A histidine on a loop of the target, a NisI/SpaI family lantibiotic immunity lipoprotein from Bacillaceae, sits where the CDR1 and CDR3 loops of a designed nanobody meet. All structures and binding effects described here are computed, not measured, and may be mistaken.

Target sequence: MKIDRKLPKYELNKDNLQEIYYQGRTYMIQASKVDRHQLNKPIGKVAETITIDEHHQILSKKELRKIEVIPDQTDEKRTHLNFGWVYSIKDVNPDEEVAVTVNHQFLIAKRK

Starting nanobody: EVQLVESGGGLVQAGGSLRLSCVASGISLSSNFMAWYRQPPGNERDWVATISRDGTEYADSVKGRFTVSRDNAKNTLYLQMNSLEPEDTATYYCWDFYYDIWGQGTLVTVSS

A model of the two together, with the target as the first chain:
């Protein structure tokens, strides 16, 4: 709780979900993954949930609220990208590379 | 039914060229973050190339020989492979970040 409350926010680019920003640094999320045992403690958080429909349209919070009240007569297909914590990687400079939690996977994010 | 299907693999002589295709169904490729990977026989799956809204990236081992591109009208991702070498022999997979799905792969065999 104490650690989580004060962790710095890495900002997600809503127009390009591969990009996160922190203190003038841009990191690009890669396809490469890391194992949990390669991670140190969390150093930050993205803390965003992005809902995407089958046409790659990102749904706003207002659109999501409307869906909750509409009677379900059709099978709607959506996916959620949950961006969580940012970790430093053992023996890696966090100014150059970090790991980002996306849907319970740890993806490398490299400095641009 | 969200699906990625790779094709275009086959047997080719060293120095030859192949173009791989990855056709998506049930999702749109526009603005997607996608990647090509390959799994050489008896080895782990290795990253090859990435395409996103901000451009393309390549593993050092394929730079200058491989080109990733997409055709949004055909909902298809391509990997153009030139100057093929025996070490390029692998099963090639495409991957979509937003939906976290893989294709079933297409085998490329490069004979010396």
């Amino acid at each position: 709780m104490k650690i989580d409350r004060k962790l710095p926010k890495y900002e997600l680019n809503k127009d390009n979900l591969q990009e996160i920003y922190y203190q003038g640094r841009t990191y690009m999320i890669q396809a490469s993954k890391v194992d949990r045992h390669q991670l140190n403690k969390p150093i930050g958080k993205v803390a965003e949930t992005i809902t995407i429909d089958e046409h790659h349209q990102i749904l706003s919070k207002k659109e999501l609220r409307k869906i909750e009240v509409i009677p379900d007569q059709t099978d709607e297909k959506r996916t959620h990208l949950n961006f969580g914590w940012v970790y430093s990687i053992k023996d890696v400079n966090p100014d150059e590379e970090v790991a980002v939690t996306v849907n319970h996977q740890f993806l490398i994010a490299k400095r641009k | 039914e969200v699906q990625l299907v790779e094709s275009g693999g086959g047997l080719v002589q060293a120095g030859g060229s192949l173009r791989l295709s990855c056709v998506a169904s049930g999702i749109s490729l526009s603005s997607n973050f996608m990647a090509w990977y390959r799994q050489p026989p008896g080895n782990e799956r290795d990253w090859v190339a990435t395409i996103s809204r901000d451009g393309t990236e390549y593993a050092d081992s394929v730079k200058g020989r491989f080109t990733v591109s997409r055709d949004n009208a055909k909902n298809t991702l391509y990997l153009q492979m030139n100057s093929l070498e025996p070490e390029d022999t692998a099963t090639y997979y495409c991957w979509d970040f937003y939906y976290d799905i893989w294709g079933q792969g297409t085998l490329v065999t490069v004979s010396s």

Numbering runs sequentially along each chain, not by an antibody scheme. At the start, the binder's Asn32 and Tyr98 lie against that histidine, His56. Binder Phe33 covers target Gln18, Ile29 and Gln30, while binder Tyr37, Trp47 and Trp95 gather around target Ala31. Each variant is made from and compared with the current lead, initially this design.

The variant S28T/N32A/F33N, in CDR1, ranks better and becomes the current lead. Binder Thr28 keeps a backbone hydrogen bond to target Glu54 and adds bonds to His55 and His56. Binder Ala32 still touches His56 but no longer bonds to it. At position 33, an aromatic ring gives way to an amide that hydrogen-bonds to target Asn16 and Gln18, plausibly a better match for these polar neighbours. The pose also shifts, and no single edit can take the credit.

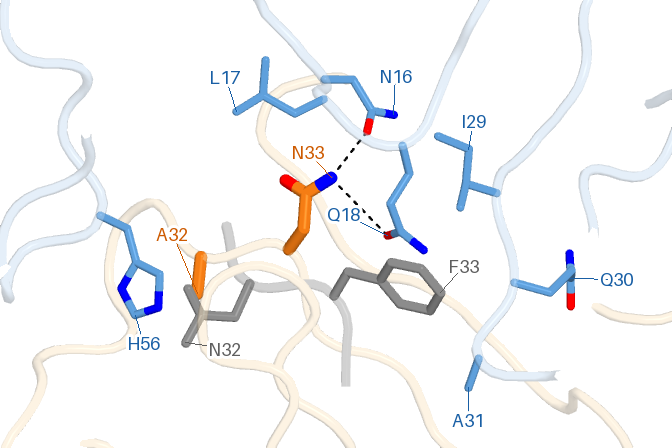
F33N and N32A are shown with target Asn16, Gln18, Ile29, Gln30 and His56, with old side chains gray, new ones orange and target residues blue. Dashes in these pictures mark polar contacts in a single prediction; the text follows the consensus of the predictions, so the two can differ.

L29I ranks about the same and is not kept. Neither side chain makes a lasting target contact from this CDR1 position, which probably explains the indifference.

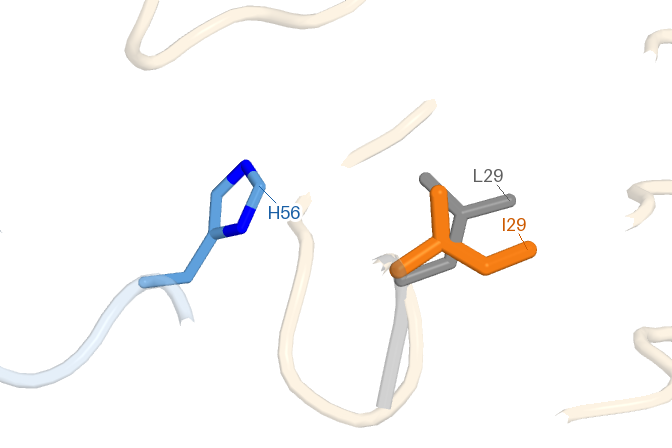
L29I is shown with target His56.

E57W, in CDR2, underperforms in silico. The glutamate forms a salt bridge with target Lys112, although it also lies near the negative Glu19. Tryptophan rests against target Met28 and Lys112, but this packing apparently does not repay the lost charge pair. The binder keeps Glu57.

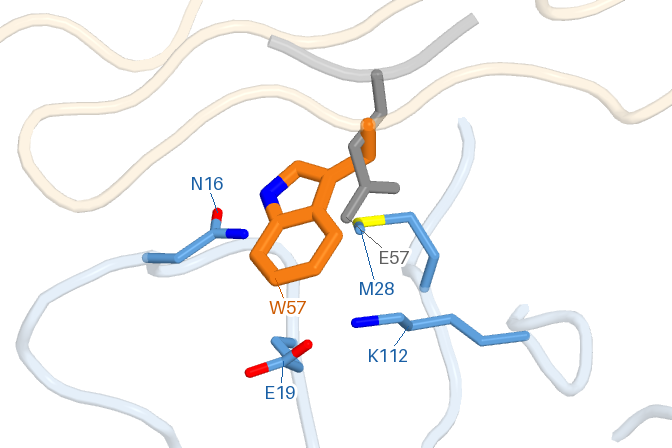
E57W is shown with target Asn16, Glu19, Met28 and Lys112.

With D96Q in CDR3, the design ranks far worse. In the current lead, Asp96 touches and hydrogen-bonds to target His56. A longer, neutral side chain may fit there poorly, but the variant cannot be placed reliably on the target, so the cause is uncertain.

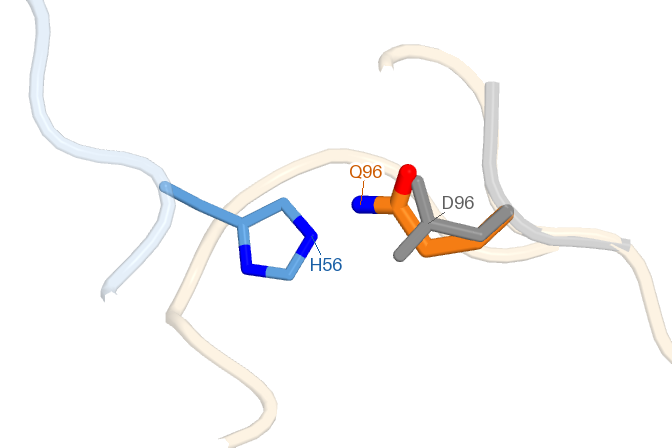
D96Q is overlaid on the earlier design's pose, with target His56.

N33I/D54R/E57S also ranks far worse. These edits remove the amide that bonds to target Asn16 and Gln18, reverse a charge near target Glu19, and take away the partner of target Lys112. No dependable binding pose emerges, and this variant alone cannot apportion the blame.

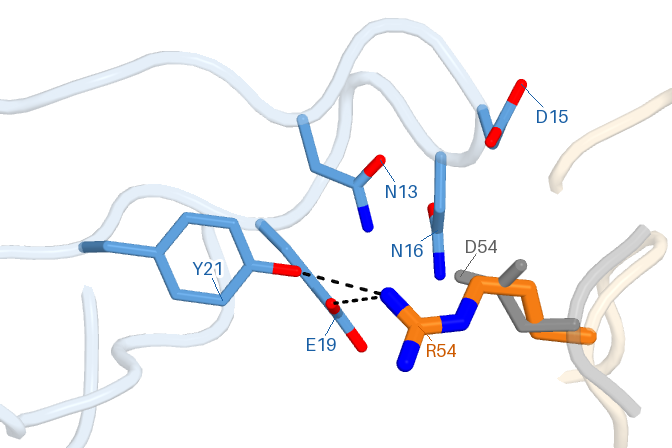
D54R is shown with target Asn13, Asp15, Asn16, Glu19 and Tyr21.

Y98D underperforms in silico by a wide margin. The CDR3 tyrosine lies against target Leu17, Ile52 and His56, whereas the variant has no trustworthy pose. One possible reason is the cost of stripping water from a carboxylate beside a largely hydrophobic patch.

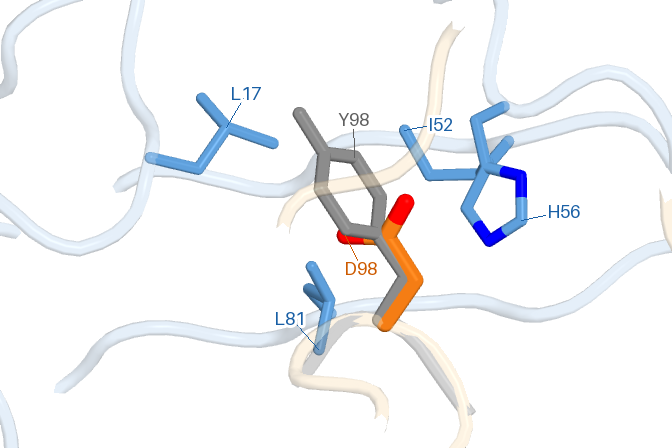
Y98D is overlaid on the earlier design's pose, with target Leu17, Ile52, His56 and Leu81.

D54E leaves the ranking essentially unchanged. The longer CDR2 side chain hydrogen-bonds to target Asn13 and touches Asn16, but it stays near the target's Glu19 and now approaches Asp15 too. New contacts and added repulsion may cancel, and the binder retains Asp54.

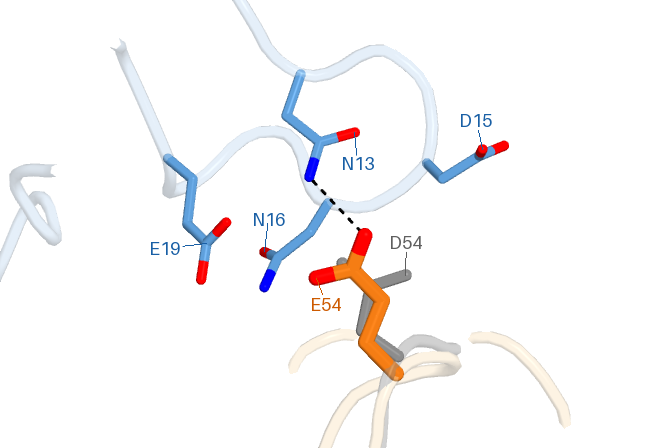
D54E is shown with target Asn13, Asp15, Asn16 and Glu19.

S31G ranks level with the current lead and is set aside. In this pose the CDR1 serine only grazes target His55, His56 and Gln57, and glycine still brushes His56, so there seems little to lose.

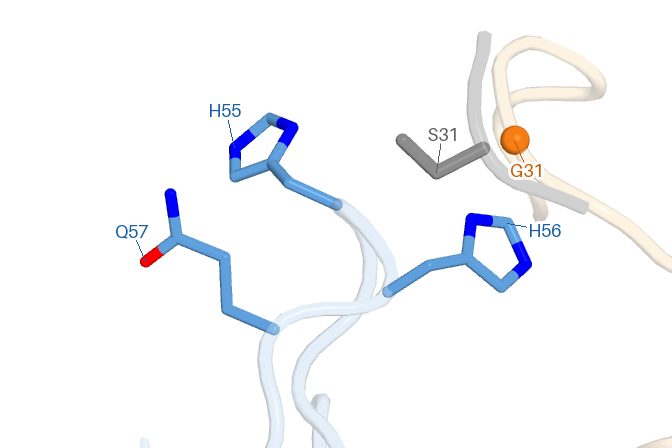
S31G is shown with target His55, His56 and Gln57.

Y98H makes no appreciable difference to the ranking. Histidine meets the same target residues as tyrosine, Leu17, Ile52 and His56, suggesting that the patch accepts a smaller, mostly neutral ring. The tyrosine stays.

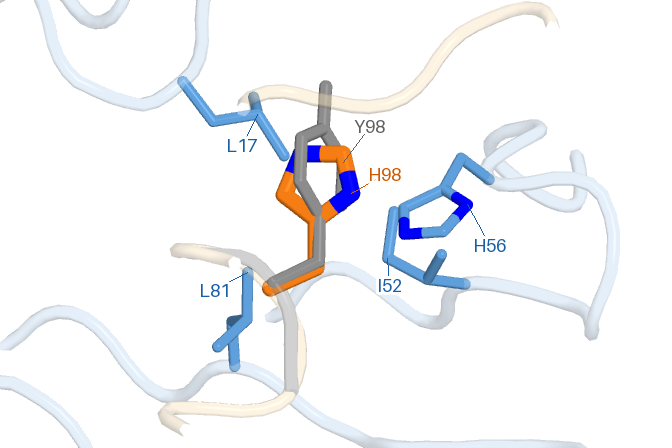
Y98H is shown with target Leu17, Ile52, His56 and Leu81.

Y99K strongly outperforms the current lead in silico and is carried forward. The CDR3 tyrosine hydrogen-bonds to the backbone of target Asp53 and Lys77 and leans on His56 and Thr79, while lysine simply hydrogen-bonds to Thr79. Elsewhere, binder Asp100 gains a salt bridge with target Lys33, and binder Ser30 gains a backbone hydrogen bond to His56, as binder Ile27 and Thr28 give up contacts with that loop. The local contacts alone do not explain so large a gain, which may come from the wider rearrangement.

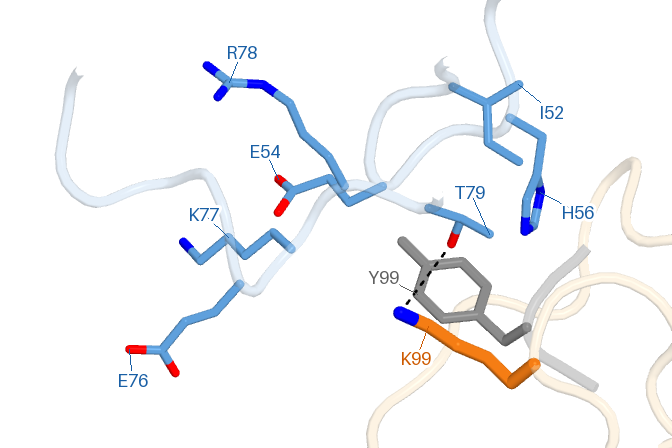
Y99K is shown with target Ile52, Glu54, His56, Glu76, Lys77 and Thr79.

D54R, now on its own, ranks far worse. In the current lead, Asp54 hydrogen-bonds to target Asn16. Arginine gives up that bond, contacts target Asp15 and forms a salt bridge with Glu19, but also comes close to the target's positive Lys112. Binder Trp95 meanwhile loses its contact with target Gln30. The repulsion and the disturbed contacts may outweigh the salt bridge, a reminder to judge a charge against all its neighbours.

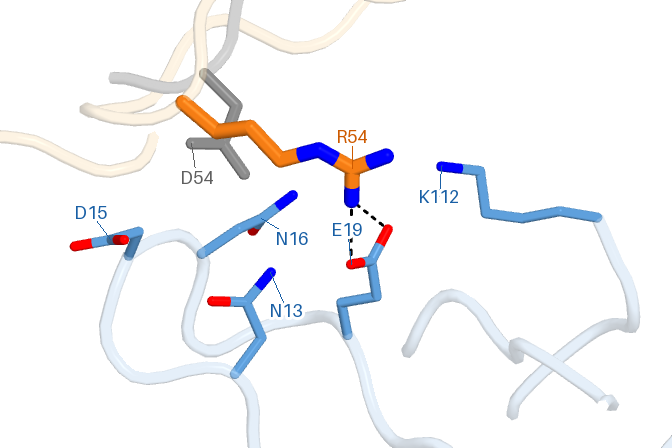
D54R is shown with target Asn13, Asp15, Asn16, Glu19 and Lys112.

S30V ranks on a par with the current lead and is not adopted. This CDR1 position bonds to target His56 through its backbone, which valine appears to supply as well as serine does.

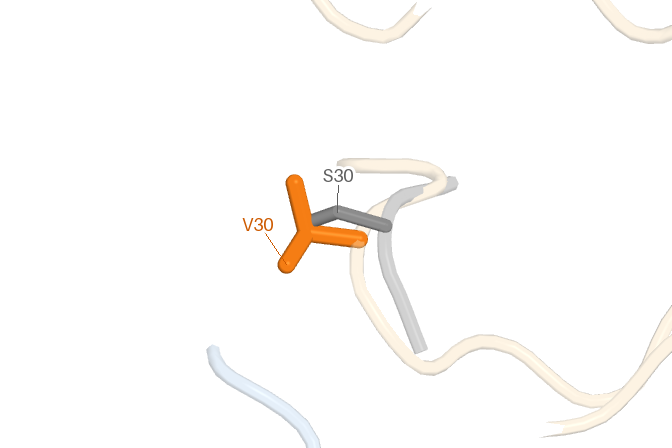
S30V is shown with no target residue near enough to be drawn.

T50N, in CDR2, ranks better and joins the current lead. Threonine scarcely reaches target Gln18 and Met28, whereas asparagine hydrogen-bonds to Gln18 and rests against Met28. The amide's extra reach probably turns a near miss into a useful contact. CDR1 adjusts as well, with binder Ser31 taking over from Ser30 at target His56.

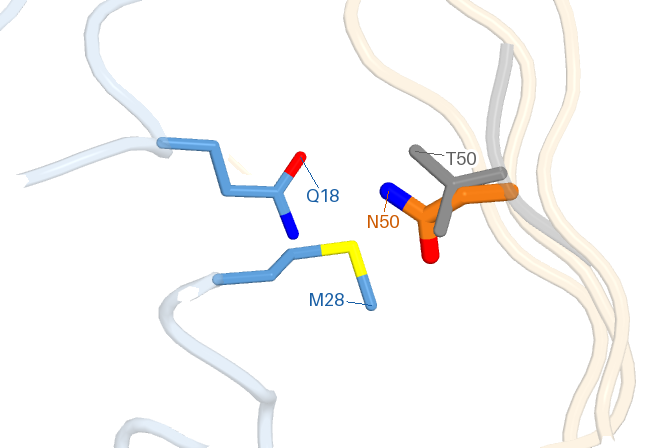
T50N is shown with target Gln18 and Met28.

W95F underperforms heavily in silico. The CDR3 tryptophan spans target Gln30 and Ala31, but phenylalanine reaches only Ala31. Contacts around target His56 also reshuffle, and binder Thr28 loses its bond to target Glu54. The larger ring may both cover this surface and help set the nanobody's position, and it is retained.

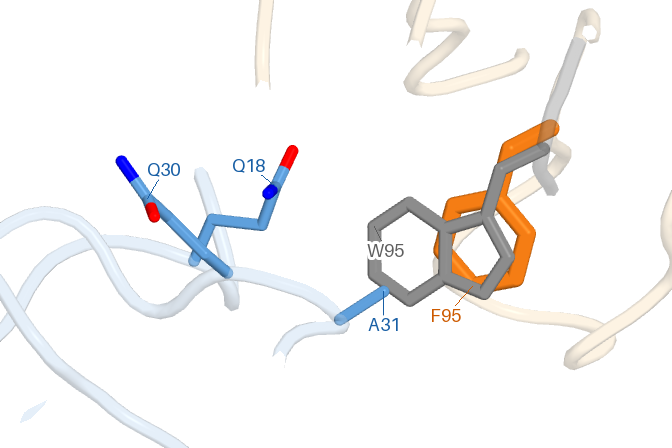
W95F is shown with target Gln18, Gln30 and Ala31.

The N33V variant ranks far worse. Valine touches target Gln18, but its side chain cannot make the hydrogen bonds that asparagine offers to Asn16 and Gln18. Because the edit stands alone, it supports the inference that polar pairing matters here, in keeping with the combined variants that changed this position.

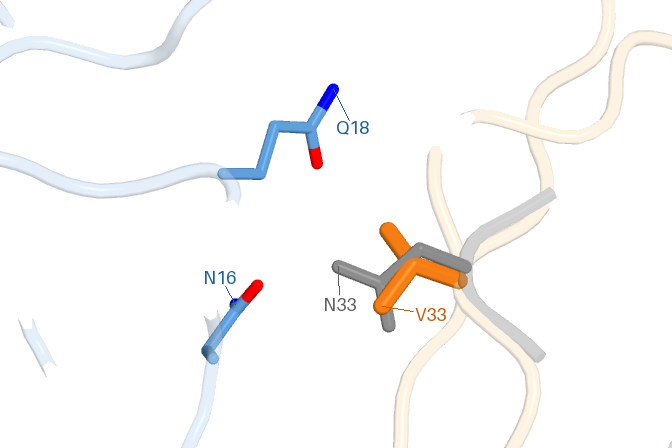
N33V is shown with target Asn16 and Gln18.

Y98A ranks about the same, so the current lead stands. Tyrosine lies against target Leu17, Ile52, His56 and Leu81, while alanine only skims Ile52, Thr79 and Leu81. The ring thus seems dispensable despite its contacts, though shifts in CDR1 may compensate. With histidine and alanine both tolerated, the poor showing of aspartate more likely reflects its charge than its size.

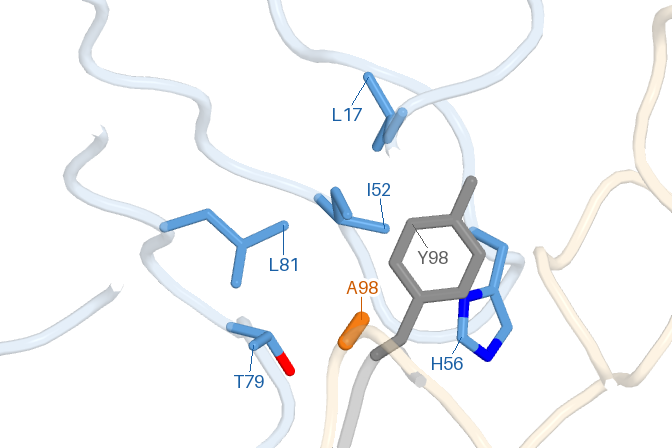
Y98A is shown with target Leu17, Ile52, His56, Thr79 and Leu81.

The best design overall carries S28T/N32A/F33N/T50N/Y99K. It ranks far better than the start, and its interface is predicted with confidence.

Final nanobody: EVQLVESGGGLVQAGGSLRLSCVASGITLSSANMAWYRQPPGNERDWVANISRDGTEYADSVKGRFTVSRDNAKNTLYLQMNSLEPEDTATYYCWDFYKDIWGQGTLVTVSS

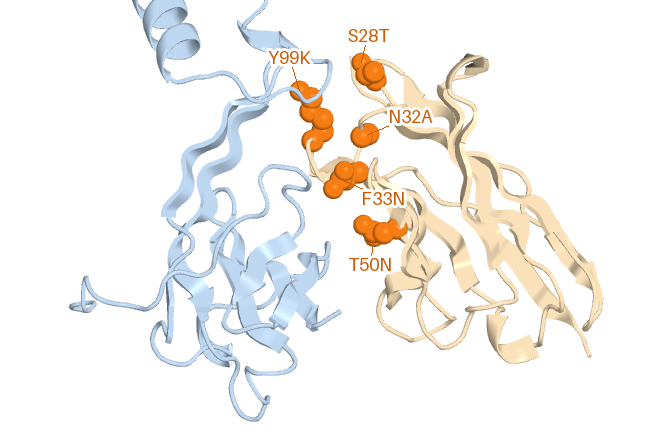
The final complex is shown with the target pale blue, the binder pale orange and the side chains that differ from the start as orange spheres.

Against this target, the predictions favor amides at binder positions 33 and 50, both paired with target Gln18 and the former also with Asn16. They favor tryptophan at 95 over target Gln30 and Ala31, aspartate at 96, glutamate at 57 opposite target Lys112, and lysine rather than tyrosine at 99 beside target Thr79. Small CDR1 residues line the target's His56 loop, often bonding through backbone atoms, and binder positions 29, 30 and 31 tolerate the modest edits tried. Position 98 accepts a ring or an alanine. The edits predicted to weaken binding, and so best avoided, are aspartate at 98, arginine at 54, glutamine at 96, tryptophan at 57, a smaller ring at 95 and a hydrophobic replacement for the binder's Asn33.